# Side-chain choices for a nanobody against a gamma-glutamylcyclotransferase

This site on a Burkholderiales gamma-glutamylcyclotransferase posed a mixed chemical problem. Aliphatic side chains, prolines and tyrosines lay among glutamates and polar amides, so a binder had to cover nonpolar surface without stranding polar groups away from water. The structures and binding effects described here are plausible, but all were computed rather than measured.

Target sequence: MFSSSTLRRGEANDINRLQPAPRYLGQARIGGVLYDLGPYPGLVLGGAEPVLGEVYAIAPELERQLDVIEEVAPVPSGEYARRHVELVLDGRPLRCLVYEIDPARVRGRPRITTGDWLQRR

Starting nanobody: QVKLQQSGGGLVQPGGSLRLSCAASESISKFLIVGWYRQAPGNQRELVATINLVGRTDYADSVKGRFTISRDNAKNTVYLQMNNLEPGDTAVYYCNLKRLRRRFGETDYWGQGTQVTVSS

Computed backbone of the complex, before any changes:
């Protein structure tokens, strides 16, 4: 699972506070645009711009909890969708779960030009 | 607007048992963590027990082996079975349902409280 958002270490919804605990694998960059929605970012995939995130190995039970946090389950809100991206971490190719915001929800919102939620200033 | 209705509680002798219930007005399957807290006079509210969406439990050391939390998603109800009660368990008990969402962060829903009194 790839997180560029408030699920990152030390953030409001830090994934490490959940059970069963994830295993941190490292940082990676993927192609996309990160938008500033105020208290949280939104990721739109695609393009050449890098977005920095944290990569975690997660158990299926934790994946189910993340789907609830992202409002993809039990009843989808329509704001986020489950996607999979391919990325390279420490020379290893990985296929990672990521939650993409509906592009309509970021209309008129500022871009985080650093590609890093933690450096959004 | 989630409403929580607590039931159970009351006066019991040391060594006795009580079962607390907390019925929610909406499905509890969307709450990542549900739990019970208690507050004795003059003290801060303290955690007693939690159970998460996938059934993992956590208990305060003072109640381990005596209390059991459970959730019944079909009945939208959370339970606390309290056995071998001690005078130190005397408190107002509150159920808590915790929802975590990316957009709104953490939201807590609290029951109205129920008095548990353990005395000879």
């Amino acid at each position: 699972m790839f997180s560029s958002s408030t699920l990152r270490r030390g953030e409001a919804n830090d994934i490490n506070r959940l059970q069963p605990a994830p295993r941190y694998l490292g940082q990676a960059r993927i192609g996309g645009v990160l938008y500033d929605l105020g208290p949280y970012p939104g990721l739109v995939l695609g393009g050449a711009e890098p977005v920095l995130g944290e990569v975690y190995a997660i158990a299926p039970e934790l994946e189910r909890q993340l789907d609830v946090i992202e409002e993809v389950a039990p009843v989808p809100s329509g704001e986020y969708a489950r996607r999979h991206v391919e990325l390279v971490l420490d020379g290893r190719p990985l296929r990672c779960l990521v939650y993409e915001i509906d592009p309509a929800r970021v209309r008129g919102r500022p871009r985080i030009t650093t590609g890093d939620w933690l450096q959004r200033r | 607007q989630v409403k929580l209705q607590q039931s159970g509680g009351g006066l019991v002798q040391p060594g006795g048992s009580l079962r607390l219930s907390c019925a929610a007005s909406e499905s509890i399957s969307k709450f990542l963590i549900v739990g019970w807290y208690r507050q004795a006079p003059g003290n801060q509210r303290e955690l007693v027990a939690t159970i998460n969406l996938v059934g993992r439990t956590d208990y305060a050391d003072s109640v381990k082996g005596r209390f059991t939390i459970s959730r019944d998603n079909a009945k939208n109800t959370v339970y606390l079975q309290m056995n071998n009660l001690e005078p130190g368990d005397t408190a107002v008990y509150y159920c808590n349902l915790k929802r975590l969402r990316r957009r709104f962060g953490e939201t807590d829903y609290w029951g109205q409280g129920t008095q548990v009194t353990v005395s000879s």

Numbering runs sequentially along each chain, without an antibody scheme. Initially, the nanobody's CDR1 and CDR2 loops met the target helix bearing Gln65 and Val68, while CDR3 reached target Asn13, Tyr40, Glu70 and Glu71.

## 1. R56Y

R56Y, in CDR2, greatly improved predicted binding over the starting design. Arginine had rested against target Gln19, and tyrosine kept that contact while adding target Pro20. Aromatic rings pack well against proline, which may explain the gain. This variant became the current lead.

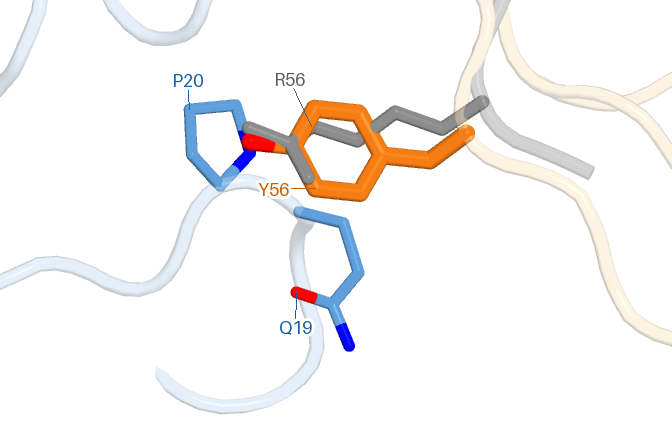
R56Y beside target Gln19 and Pro20, with the old side chain gray, the new one orange and target residues blue. Only one of the repeated predictions is pictured each time, with dashes for its possible hydrogen bonds; a bond that most other predictions lack is treated as absent in the text.

## 2. V54K

With V54K in CDR2, predicted binding was sharply reduced. Valine had packed against target Glu61, whereas lysine could not be placed reliably. The nearby opposite charge was apparently not enough, perhaps because the position suits a compact side chain. Valine stayed.

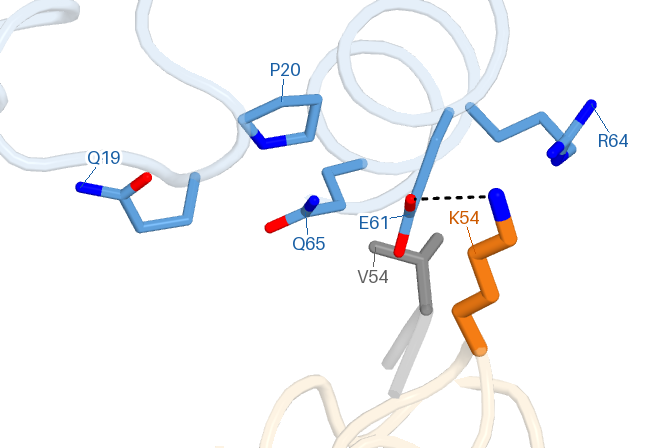
V54K with target Gln19, Pro20, Glu61, Arg64 and Gln65.

## 3. L53Q/L100V

L53Q/L100V greatly reduced predicted binding and was dropped. In CDR2, Leu53 had packed against target Gln65, while glutamine only grazed the helix. In CDR3, the shorter Val100 retained target Ile69 but lost Asn13. Binder Leu32 also lost its contact with target Val68. Looser packing was a likely cause, though neither substitution was tested alone.

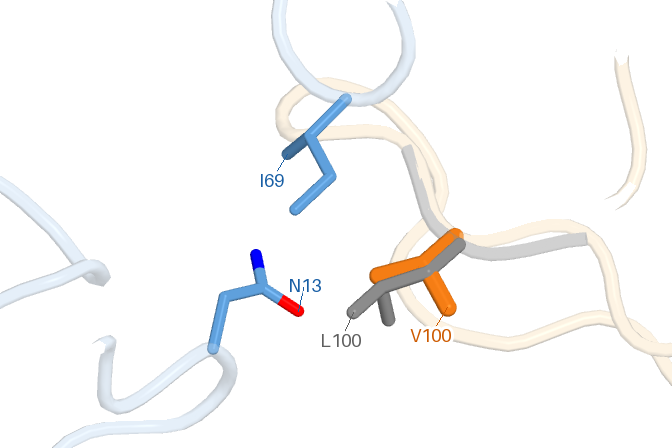
L100V with target Asn13 and Ile69.

## 4. S29L

Predicted binding improved with S29L in CDR1. Serine had hardly reached target Val68, whereas leucine settled against target Pro74, probably burying more nonpolar surface. Leu29 joined Tyr56 in the current lead.

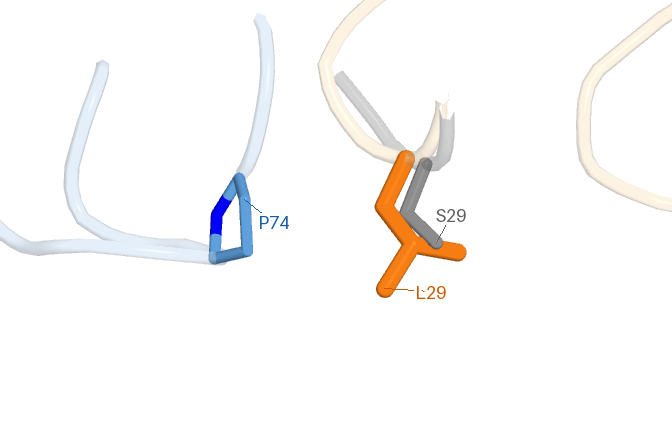
S29L with target Pro74.

## 5. K30R

K30R, also in CDR1, reduced predicted binding. Both side chains were positive and both lay against target Pro74, so the contacts did not explain the difference. Lysine was retained.

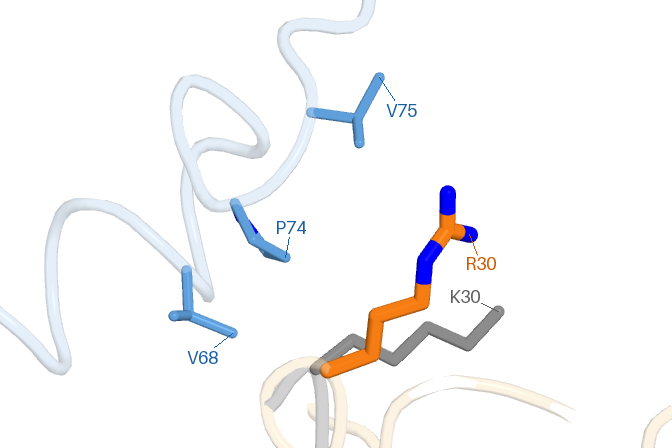
K30R with target Val68, Pro74 and Val75.

## 6. L29V/L53Y

Combining L29V and L53Y left predicted binding greatly reduced. Binder Val29 lost leucine's contact with target Pro74 and found no lasting replacement, plausibly because it was too short. Tyr53 met target Gln65 as leucine had, although a cost from its bulk could not be excluded. Both leucines stayed.

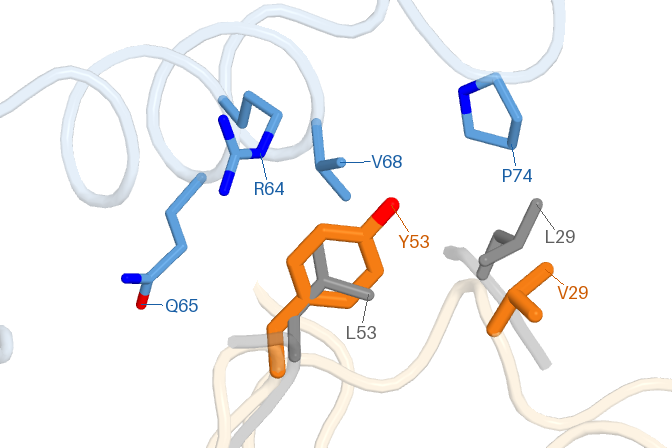
L29V/L53Y with target Arg64, Gln65, Val68 and Pro74.

## 7. L29F/R103L

For L29F/R103L, predicted binding was strongly reduced. Phe29 only brushed target Pro74, suggesting that a rigid ring fitted less well than leucine. In CDR3, Leu103 preserved arginine's packing against target Tyr40 and removed a close approach of like charges with target Arg105. Any relief was apparently outweighed, but the loss could not be assigned to one substitution. Neither was kept.

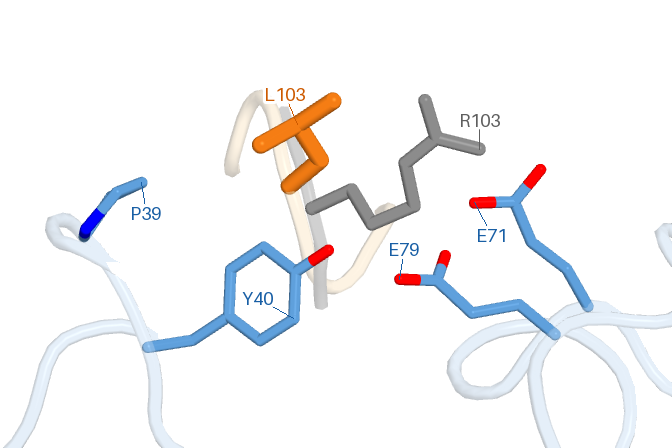
R103L with target Pro39, Tyr40, Glu71 and Glu79.

## 8. R101T/R102P

The CDR3 pair R101T/R102P improved predicted binding and entered the current lead. Thr101 maintained arginine's packing against target Glu71 and gained a backbone hydrogen bond to target Asn13. Pro102 kept contact with target Tyr40 and Tyr80, and packed against Glu70 where arginine had formed a salt bridge. Hydrogen bonds to the target backbone at Pro41 and Ile69 disappeared.

Proline restricts backbone motion, so a better prearranged loop may have repaid those polar losses. The new hydrogen bond may also have helped, and the substitutions' separate contributions remained unknown.

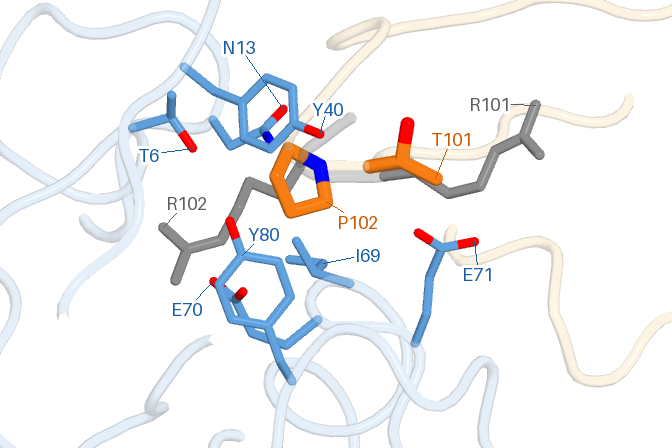
R101T/R102P with target Asn13, Tyr40, Ile69, Glu70, Glu71 and Tyr80.

## 9. N52R/R103K

N52R/R103K brought a large reduction in predicted binding and was discarded. In CDR2, Asn52 had hydrogen-bonded to the backbone of target Gln19, whereas arginine merely leaned on that residue. Binder Leu53 also lost target Gln65, while Lys103 still met target Tyr40. The contacts pointed toward a disturbed CDR2, without ruling out a cost from lysine.

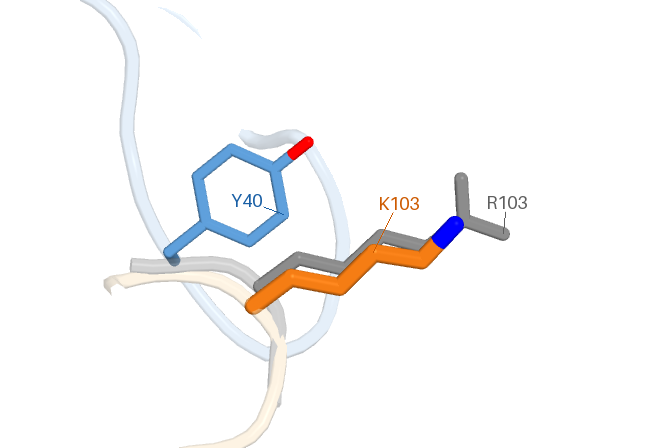
R103K with target Tyr40.

## 10. R99N

Predicted binding was greatly reduced by R99N in CDR3. Arg99 had formed a salt bridge with target Glu71, and the shorter, neutral asparagine made no persistent target contact. That charge pair therefore appeared important, and arginine remained.

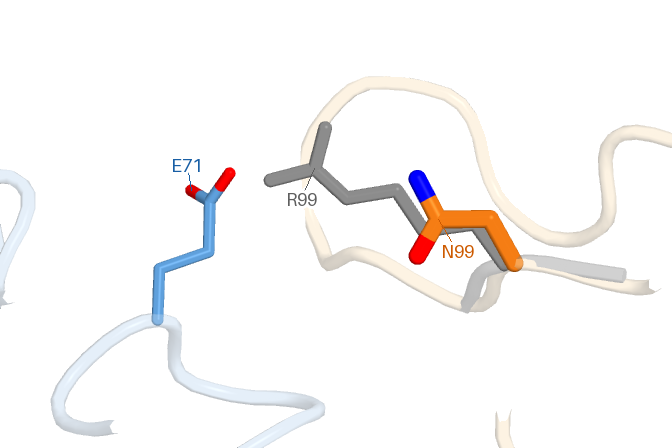
R99N with target Glu71.

## 11. T101K

T101K sharply reduced predicted binding, so threonine stayed. Thr101 had packed against target Glu71 and made a backbone hydrogen bond to target Asn13. Lysine's placement was too uncertain to show what became of these contacts, leaving the cause unresolved.

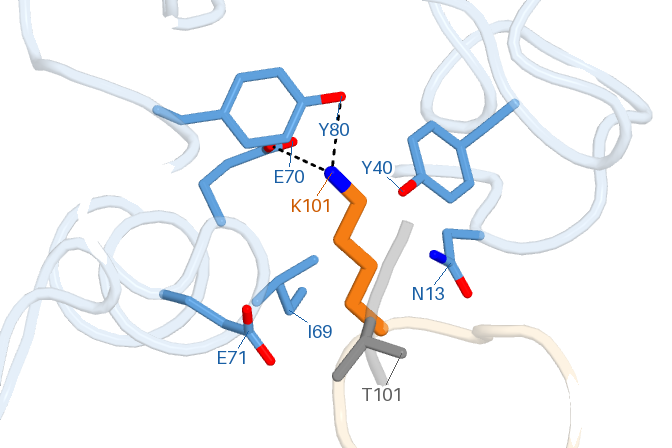
T101K with target Asn13, Tyr40, Ile69, Glu70, Glu71 and Tyr80.

## 12. R103V

With R103V, predicted binding was much reduced. Arg103 had lain against target Tyr40, while valine had no dependable modelled position. A short, branched side chain may have been unable to reproduce arginine's reach across the ring. The current lead kept arginine.

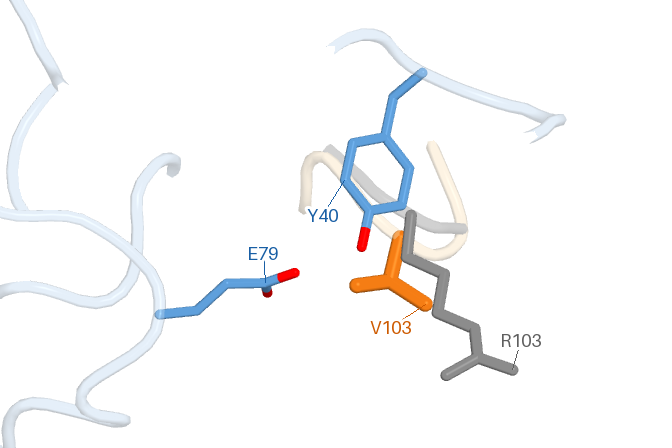
R103V with target Tyr40 and Glu79.

## 13. G105Q

G105Q, in CDR3, greatly reduced predicted binding and was not adopted. Glycine had only skimmed target Asn13. Glutamine packed against target Ala12, and binder Arg103 gained a salt bridge to target Glu79. These additions did not explain the loss; the loop may have relied on backbone angles that glycine adopts more easily.

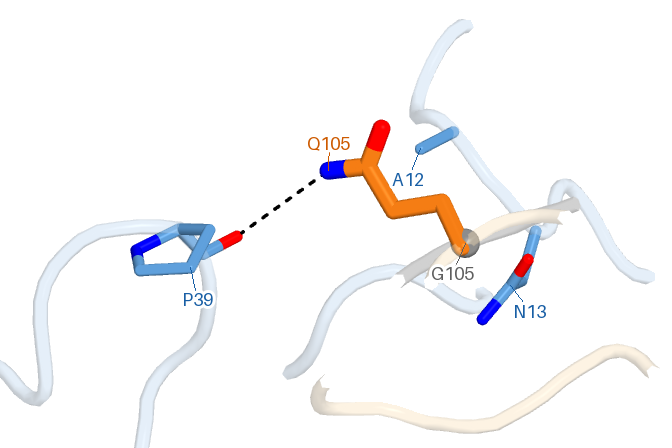
G105Q with target Ala12, Asn13 and Pro39.

## 14. L29W/R99K

The L29W/R99K variant showed reduced predicted binding. Trp29 exchanged leucine's packing against target Pro74 for glancing contact with Val68 and Pro74. Lys99 retained a positive charge but scarcely reached target Glu71, losing the salt bridge. Either change could have been responsible, and neither was carried forward.

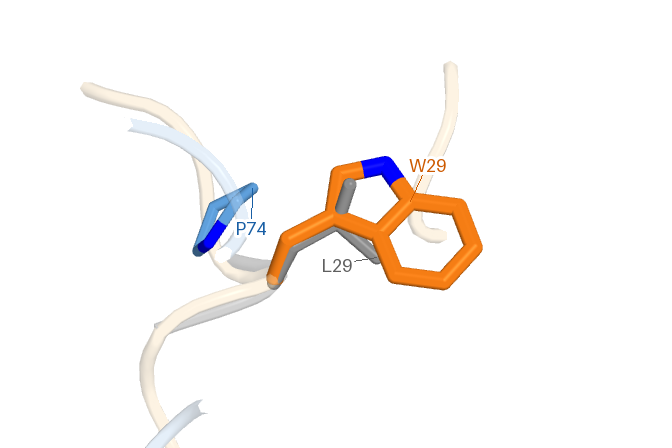
L29W with target Pro74.

## 15. T101L

Predicted binding was reduced with T101L. Leucine preserved both the backbone hydrogen bond to target Asn13 and the packing against target Glu71, so the contacts offered no explanation. Taken with T101K, this hinted that a small side chain suited the position beside binder Pro102. Threonine was retained.

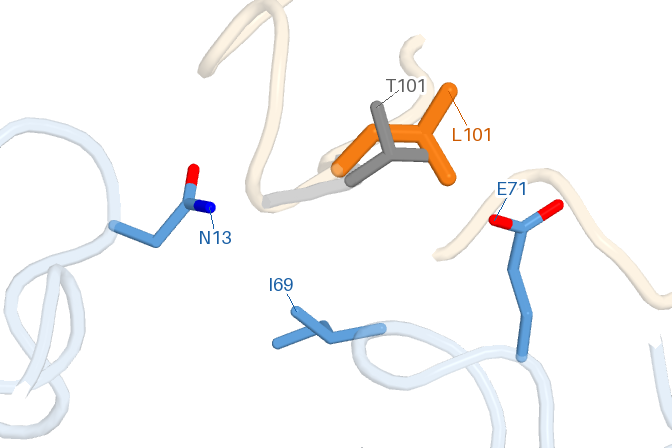
T101L with target Asn13, Ile69 and Glu71.

## The final design and what the target favors

The best design was variant 8, carrying S29L/R56Y/R101T/R102P. Its predicted binding was greatly improved over the start, and its interface was modelled with confidence.

Final nanobody: QVKLQQSGGGLVQPGGSLRLSCAASESILKFLIVGWYRQAPGNQRELVATINLVGYTDYADSVKGRFTISRDNAKNTVYLQMNNLEPGDTAVYYCNLKRLTPRFGETDYWGQGTQVTVSS

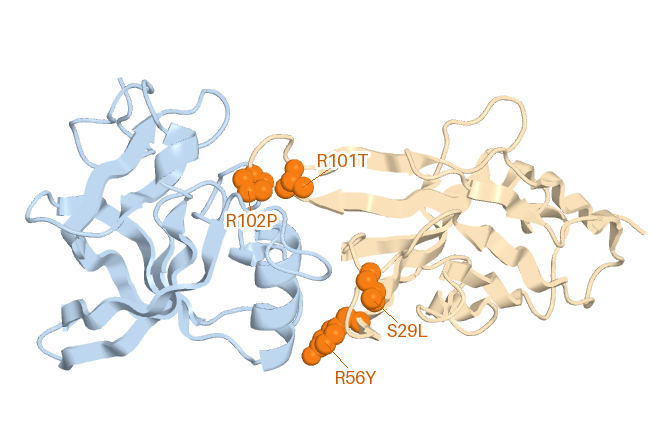
The final complex, with the target pale blue, the binder pale orange and side chains that differ from the start as orange spheres.

The predictions favored well-fitted cover for the target's prolines: leucine at binder position 29 for Pro74, and tyrosine at 56 for Pro20. Along the target helix from Glu61 to Ile69, aliphatic binder residues carried the interface: Leu32, Leu53, Val54 and Leu100, although Leu32 was never varied. The favored polar partners were binder Asn52 for the backbone of target Gln19, and binder Arg99 for target Glu71. Further along CDR3, the predictions preferred Thr101 and Pro102 together, Arg103 against target Tyr40, and glycine at 105.

They argued against placing lysine at binder position 54 or 101 merely because a glutamate lay nearby, and against assuming that lysine and arginine were interchangeable. Variants with valine or an aromatic residue at 29 also fared worse, though always alongside another substitution. Overall, the predictions favored side chains of matching shape and reach over added charge or bulk.